# Reading an antibody interface, mutation by mutation

The starting design is an antibody Fv set against a largely helical face of a STAS domain-containing protein from Azospira. Every structure and outcome here is computed, not measured.

Target: MEMKTHSADGVMHLALQGEFTIYDAGIKDELLALCAGPRVEIDLSQVNEIDSVGVQLLLLVLRQAQMQQRSLRLVALHPAVNTMFELYDLHQTFGLDNNGELPS

Starting design: VH: EVQLLESGGGLVQPGGSLRLSCAASGLTLRKSRMTWVRQAPGKGLEWVSGIPGKGSYTYYADSVKGRFTISRDNSKNTLYLQMNSLRAEDTAVYYCAKIEPLTFTLAYWGQGTLVTVSS VL: DIQMTQSPSSLSASVGDRVTITCRSSQGFIFLLAWYQQKPEKAPQSLIYADDHLASGVPSRFSGSGSGTDFTLTISNLQPEDFATYYCQQEYKFLLTFGGGTKVEIK

Predicted complex (target, then binder):
Amino acid sequence: MEMKTHSADGVMHLALQGEFTIYDAGIKDELLALCAGPRVEIDLSQVNEIDSVGVQLLLLVLRQAQMQQRSLRLVALHPAVNTMFELYDLHQTFGLDNNGELPS
Amino acid sequence: EVQLLESGGGLVQPGGSLRLSCAASGLTLRKSRMTWVRQAPGKGLEWVSGIPGKGSYTYYADSVKGRFTISRDNSKNTLYLQMNSLRAEDTAVYYCAKIEPLTFTLAYWGQGTLVTVSS
Amino acid sequence: DIQMTQSPSSLSASVGDRVTITCRSSQGFIFLLAWYQQKPEKAPQSLIYADDHLASGVPSRFSGSGSGTDFTLTISNLQPEDFATYYCQQEYKFLLTFGGGTKVEIK
Repeated sequence: MEMKTHSADGVMHLALQGEFTIYDAGIKDELLALCAGPRVEIDLSQVNEIDSVGVQLLLLVLRQAQMQQRSLRLVALHPAVNTMFELYDLHQTFGLDNNGELPS
Repeated sequence: EVQLLESGGGLVQPGGSLRLSCAASGLTLRKSRMTWVRQAPGKGLEWVSGIPGKGSYTYYADSVKGRFTISRDNSKNTLYLQMNSLRAEDTAVYYCAKIEPLTFTLAYWGQGTLVTVSS
Repeated sequence: DIQMTQSPSSLSASVGDRVTITCRSSQGFIFLLAWYQQKPEKAPQSLIYADDHLASGVPSRFSGSGSGTDFTLTISNLQPEDFATYYCQQEYKFLLTFGGGTKVEIK
């Protein structure tokens, strides 16, 4: 799993690519550091597999952002991620509509 | 506030059938991961079955697979457990519970309904 | 299925004691372990989630630790209201598994 970042207009943009699973549990501290700013957008459109550990890492980032009143948004979901979010009932938790998209 | 109320428990003979209901308020079942958990008298907790917030899949413990069916009626906001081919070891208090997505825990529980399977 | 082995099955302790309950999973995971408290004739209540996070309203004398296959619930400064049975729980591929429970009796 790879991470690409860039900042624009006060927003940290993070794009994840590949598989996001238990084998990525070691990225926790790096992920939290990259998501430490007041506005973060995570693009998951290139994440073709996710398991419960990947989901828990996303929830960890979300819980920390909420505790510190920071903005975290998931801006795109690969179909495999969207399917998992349907099964885990995560769309509303991340502010997504039923198709895994941010409301317009 | 979220409230879950189980009903439909009772005394049934081995081989019989029983349908449990869990009426929900303060949540919308079609968007909620729901489970059934049972506890035999004086024993520990045992997960029985689960149904995701969306999708058609249902999940069962091996001990009940093929005999129990979890379902929901979104128009009545009610979760069901159809129990067939009941055995003495199915005797338990049955709880419905909701999984909280942010924590992945069984955060809301009903008070339970007793099922006794005895000749 | 994941198997959860919880120990001890029961213990007796005095008010003010530090008690430790362990839970061992047949398969190693991270961020997936929860602990519940159940008092007699009541439904269980959440204590700990994601291995070591306190549920809302839970006193700080409760703590969770561990990773992989071995997890621990610690109660420091045991109080009379802590008389209860404690269960660990884990989920894998939408299948939930509870430990066998630990009954804590206050002397």

Numbering is sequential along each chain. H: and L: mark the binder's heavy and light chains; unprefixed residues are the target's.

H:Arg33, H:Pro52, H:Tyr57 and L:Phe94 gather around Leu87 and Tyr88. CDR-H3 reaches Leu59, Leu62 and Arg63, while CDR-L1 covers Val53, Gln56 and Leu57. This design is the current lead until a candidate beats it.

## H:Arg33 to Met

Would methionine in place of H:Arg33 raise or lower binding?

Prediction: Lower it sharply. Both side chains rest against Tyr88 from CDR-H1, though H:Phe104 now loses Val55. Arginine may offer something beyond packing, perhaps its positive charge near Asp89.

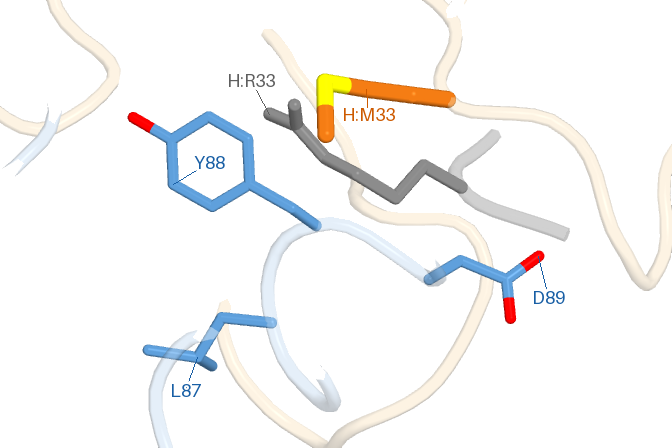
Methionine in place of H:Arg33 near Leu87, Tyr88 and Asp89, with the old side chain gray, the new orange and the target blue. These views use one predicted model apiece and draw its polar contacts as dashes; the description keeps to bonds found in a majority of the models.

## H:Pro52 to Met, H:Pro101 to Tyr

Where do methionine in place of H:Pro52 and tyrosine in place of H:Pro101 leave the design?

Prediction: Behind the current lead. In CDR-H2, methionine trades Leu87 for Tyr88; in CDR-H3, tyrosine presses on Leu90, which proline only grazed. The pose shifts and H:Arg33 loses Tyr88, possibly because of the added bulk.

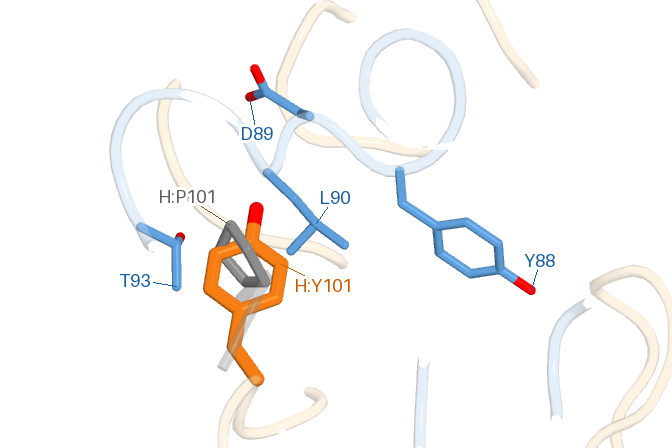
Tyrosine in place of H:Pro101, with Tyr88, Asp89, Leu90 and Thr93.

## H:Pro101 to Asn, L:Leu32 to Phe

How does affinity compare with asparagine in place of H:Pro101 and phenylalanine in place of L:Leu32?

Prediction: It falls short of the current lead. Asparagine hydrogen-bonds to the Asp89 backbone, and phenylalanine exchanges Ser52 for Leu60. Neighbouring L:Phe31 loses Val53 and Gln56, which may outweigh those gains.

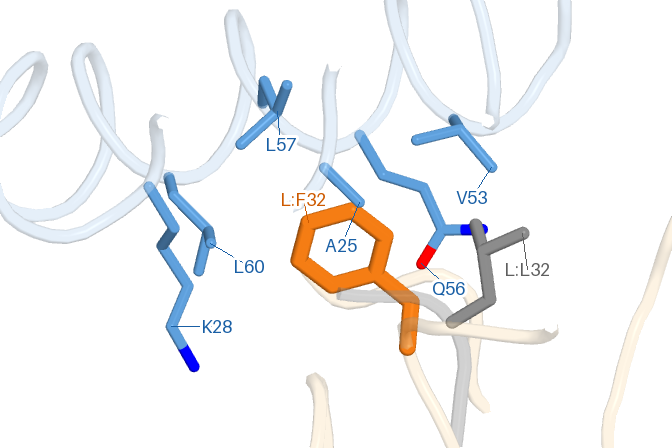
Phenylalanine in place of L:Leu32 near Val53, Gln56 and Leu60, with the old binder overlaid on the new pose.

## L:Gly28 to Val, L:Phe29 to Met

Would valine in place of L:Gly28 and methionine in place of L:Phe29 strengthen or weaken binding?

Prediction: Probably neither. Both CDR-L1 positions start by skimming Ile22; valine still does, while methionine has no steady partner. L:Ile30 gains Ile22 and Ala25, and L:Phe94 loses Met84, perhaps an even trade.

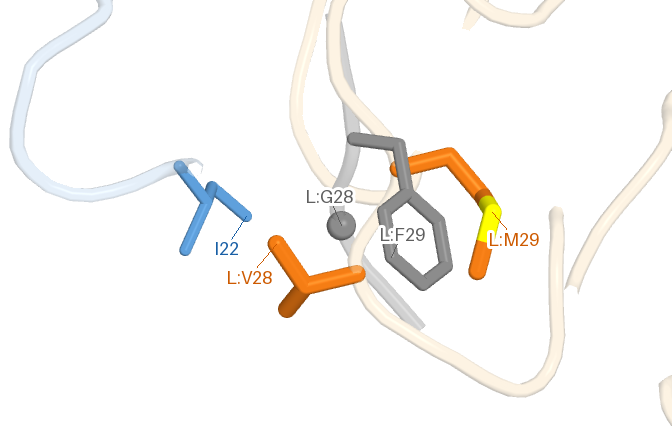
Valine in place of L:Gly28 and methionine in place of L:Phe29, beside Ile22.

## L:Phe94 to Tyr

Where does the candidate with tyrosine in place of L:Phe94 stand?

Prediction: Far behind the current lead. This CDR-L3 ring keeps Leu87 and Tyr88 but loses Met84. A hydroxyl may be awkward in such a hydrophobic patch, and new hydrogen bonds elsewhere do not compensate.

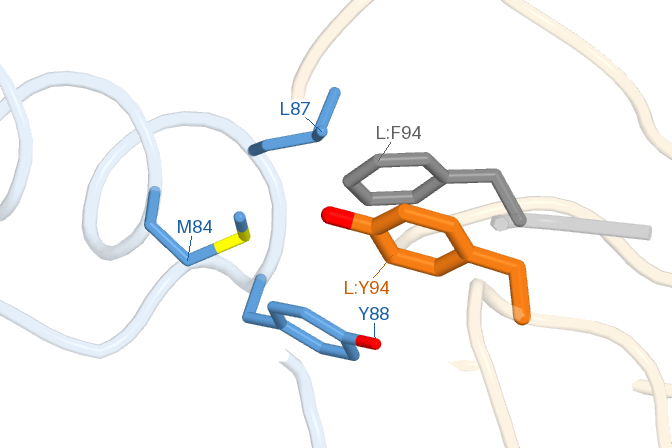
Tyrosine in place of L:Phe94, with Met84, Leu87 and Tyr88.

## H:Tyr59 to Asn, H:Leu102 to Ile

How does affinity fare with asparagine in place of H:Tyr59 and isoleucine in place of H:Leu102?

Prediction: It falls far short. Asparagine gives up a faint CDR-H2 contact with Leu87. Isoleucine still touches Arg63 but loses Leu62 and the backbone hydrogen bond to Arg63. Its earlier branching may fit poorly, though either mutation could be responsible.

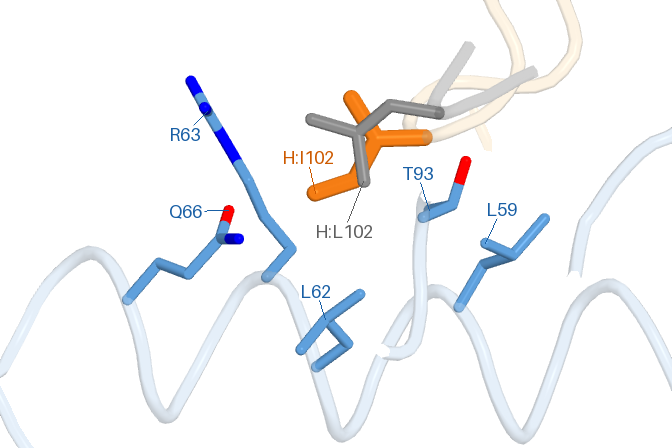
Isoleucine in place of H:Leu102, near Leu59, Leu62 and Arg63.

## H:Pro101 to Ile, L:Ala50 to Val

Would isoleucine in place of H:Pro101 and valine in place of L:Ala50 raise or lower binding?

Prediction: Lower it, most likely. Both positions touch the target only lightly, before and after, yet H:Arg33, H:Pro52 and H:Leu102 each lose a packing contact. Proline's rigidity may help hold CDR-H3 in shape.

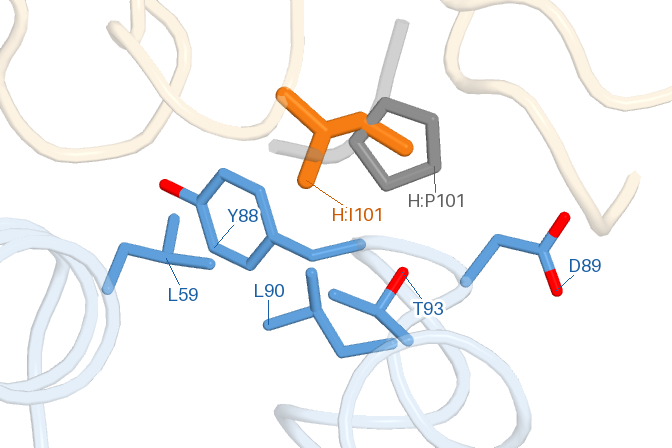
Isoleucine in place of H:Pro101, near Leu59, Asp89, Leu90 and Thr93.

## H:Arg33 to Phe

Where does phenylalanine in place of H:Arg33 put the design?

Prediction: Behind the current lead, despite new hydrogen bonds elsewhere. Like methionine, the ring keeps Tyr88, again suggesting that hydrophobic contact alone cannot replace arginine.

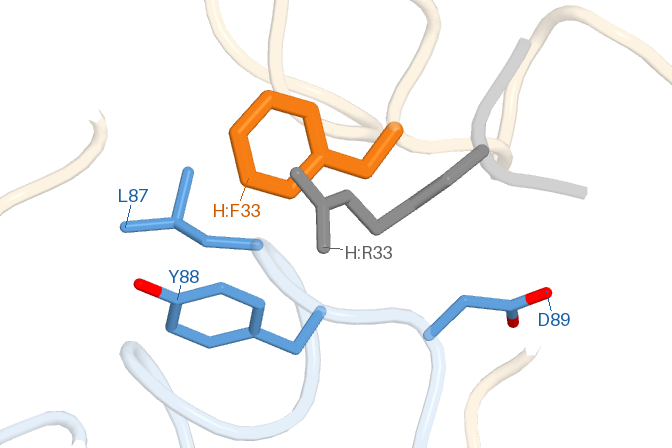
Phenylalanine in place of H:Arg33, with Leu87, Tyr88 and Asp89.

## L:Phe94 to Met

How does methionine in place of L:Phe94 compare for affinity?

Prediction: It falls short of the current lead. As with tyrosine, Leu87 and Tyr88 stay in contact while Met84 slips away. Methionine is nonpolar, so phenylalanine's shape probably matters too.

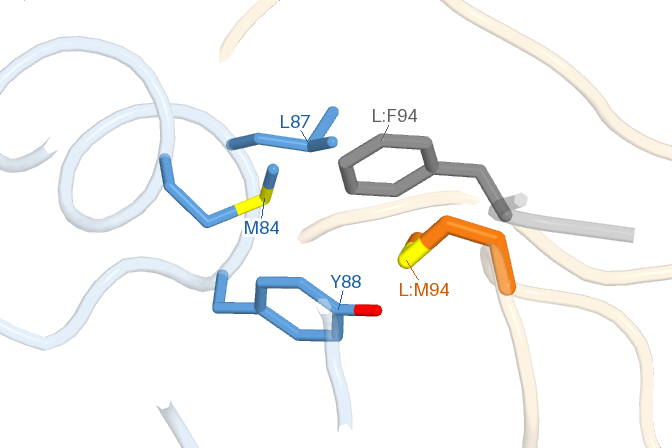
Methionine in place of L:Phe94, with Met84, Leu87 and Tyr88.

## H:Lys54 to Gly, L:Ile30 to Pro

Would glycine in place of H:Lys54 and proline in place of L:Ile30 strengthen or weaken binding?

Prediction: Strengthen it, and this candidate becomes the current lead. The two positions give up their packing on Glu86 and Val53 respectively. However, H:Gly53 gains a backbone-to-backbone hydrogen bond with Leu87, and L:Phe31 reaches Leu60. The loops may settle better, though neither mutation can be credited alone.

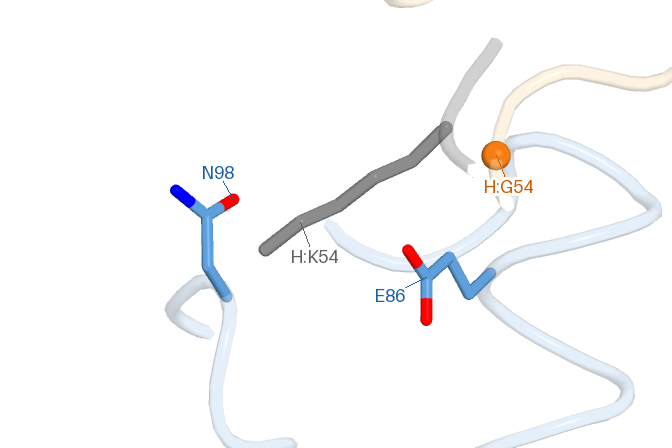
Glycine in place of H:Lys54, with Glu86 and Asn98.

## H:Pro101 to Gly, H:Leu102 to Gln

Where do glycine in place of H:Pro101 and glutamine in place of H:Leu102 leave the design?

Prediction: Far behind the current lead. Glycine loses the Asp89 contact that proline now makes. Glutamine abandons Arg63 and Thr93 for a backbone hydrogen bond to Gln56. A looser, more polar CDR-H3 plausibly seats less well.

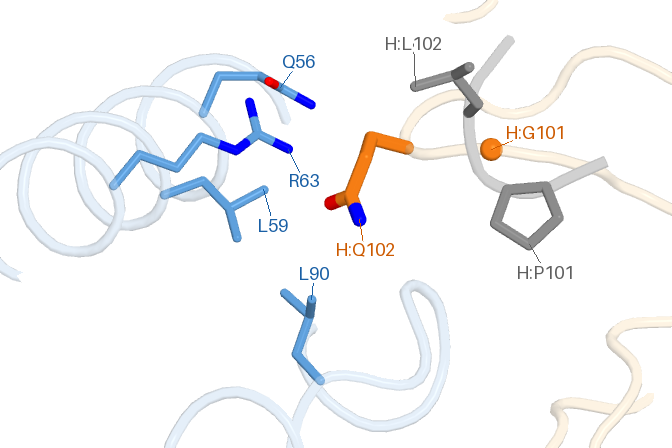
Glycine in place of H:Pro101 and glutamine in place of H:Leu102 near Gln56, Leu59, Arg63 and Leu90, with the old binder overlaid on the new pose.

## H:Gly53 to Met

How does affinity fare with methionine in place of H:Gly53?

Prediction: It falls far short of the current lead. Methionine lies against Asp89, but the backbone bond to Leu87 disappears. That close approach may depend on glycine's small size and conformational freedom.

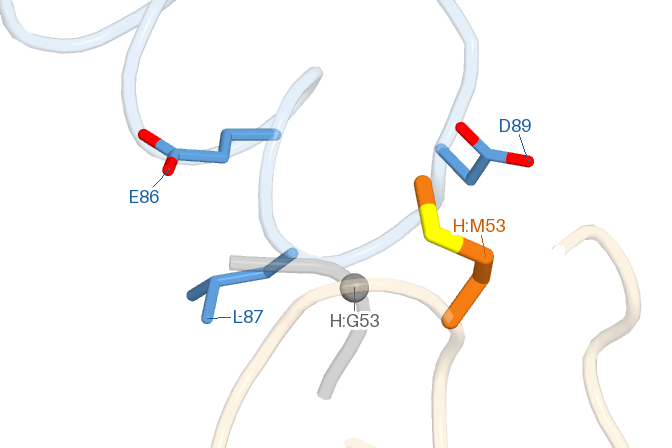
Methionine in place of H:Gly53, with Glu86, Leu87 and Asp89.

## H:Gly55 to Asn, H:Phe104 to Leu

Would asparagine in place of H:Gly55 and leucine in place of H:Phe104 raise or lower binding?

Prediction: Raise it, making this the current lead. H:55 has no steady target contact either way. Leucine keeps Leu59 and Tyr88 and swaps Val55 for Gln56, while H:Arg33 gains Leu87 and the L:Phe31 backbone bonds to Gln56. A smaller side chain may allow closer seating, but asparagine could also contribute.

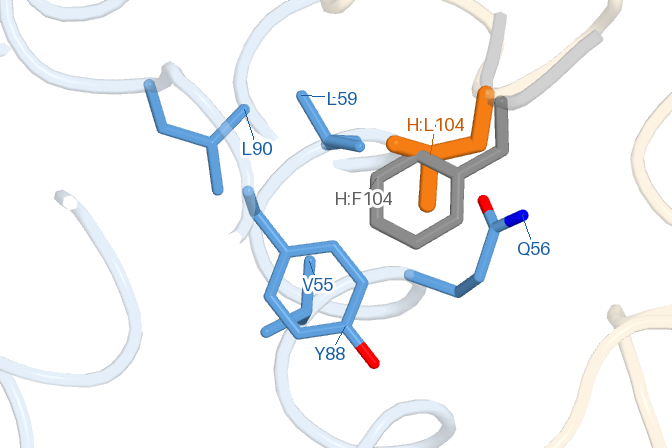
Leucine in place of H:Phe104, with Val55, Gln56, Leu59 and Tyr88.

## L:Phe29 to Val

Where does the candidate with valine in place of L:Phe29 stand?

Prediction: Ahead, so it becomes the current lead. Valine drops the ring's contact with Ile22, while L:Tyr92 packs against Asp51 and the L:Lys93 backbone bonds to Ser52. H:Arg33 loses Leu87, and H:Leu102 its bond to Arg63. Since methionine in the earlier pair brought no gain, valine's compact shape may be what lets CDR-L3 approach.

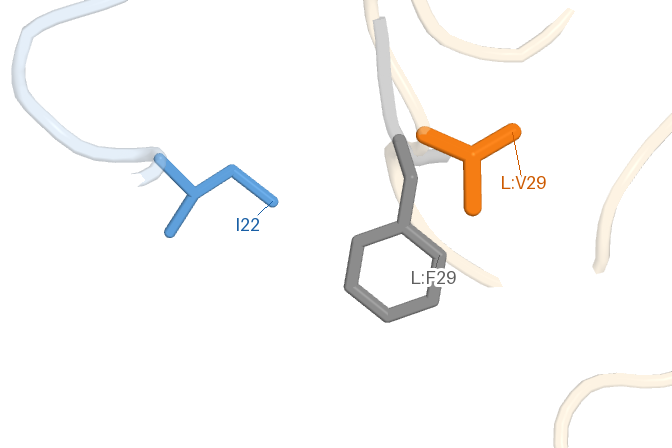
Valine in place of L:Phe29, beside Ile22.

## H:Lys31 to His, H:Thr103 to Leu

How does affinity compare with histidine in place of H:Lys31 and leucine in place of H:Thr103?

Prediction: It closely matches the current lead, which stays. Histidine forfeits lysine's hydrogen bond to Asn98, and leucine, like threonine, only brushes Gln56 and Arg63. H:Leu102 regains its bond to Arg63 as L:Tyr49 loses one, so the changes may cancel.

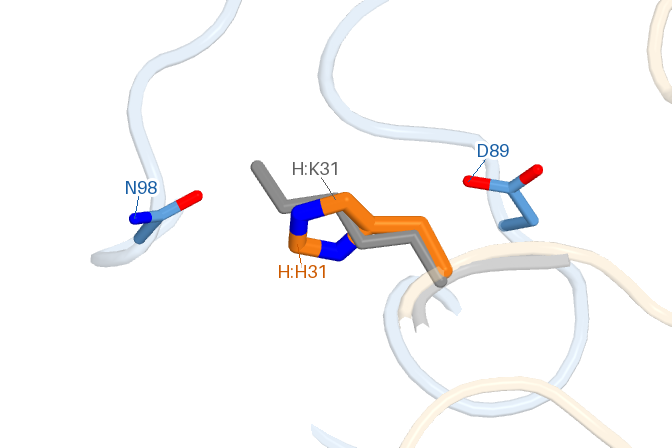
Histidine in place of H:Lys31, with Asp89 and Asn98.

## What this target wants

The best design carries H:Gly54, H:Asn55, H:Leu104, L:Val29 and L:Pro30. It is predicted to bind far better than the start, with a confidently modelled interface.

Final design: VH: EVQLLESGGGLVQPGGSLRLSCAASGLTLRKSRMTWVRQAPGKGLEWVSGIPGGNSYTYYADSVKGRFTISRDNSKNTLYLQMNSLRAEDTAVYYCAKIEPLTLTLAYWGQGTLVTVSS VL: DIQMTQSPSSLSASVGDRVTITCRSSQGVPFLLAWYQQKPEKAPQSLIYADDHLASGVPSRFSGSGSGTDFTLTISNLQPEDFATYYCQQEYKFLLTFGGGTKVEIK

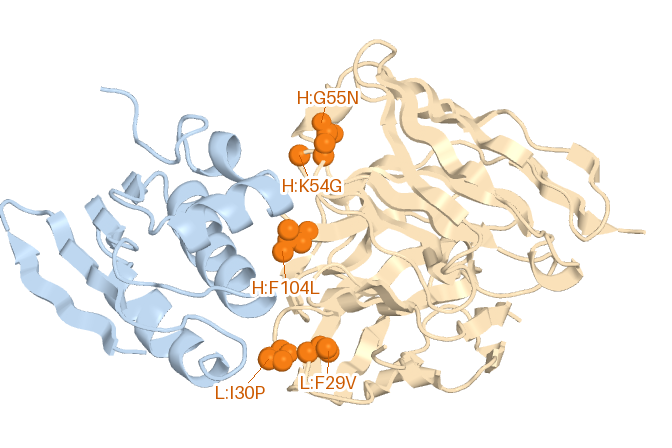
The final complex, target pale blue and binder pale orange, with changed side chains as orange spheres.

Around Met84, Leu87 and Tyr88, the predictions favor phenylalanine at L:94, arginine at H:33 and glycine at H:53, whose backbone pairs with Leu87. They also favor compact valine at L:29.

On evidence from paired mutations, they favor rigid proline at H:101 and leucines at H:102 and H:104, against Leu62, Arg63, Gln56 and Leu59. L:Phe31, never mutated, spreads its ring across Val53, Gln56 and Leu57, while L:Tyr92 and L:Tyr49 hydrogen-bond to Asp51 and Arg63.

The predictions argue against a hydroxyl or flexible chain at L:94, a purely hydrophobic residue at H:33, and bulk at H:53. Extra contacts alone are a poor guide: each modelled improvement shrinks a side chain and gains backbone hydrogen bonding nearby or elsewhere in the interface.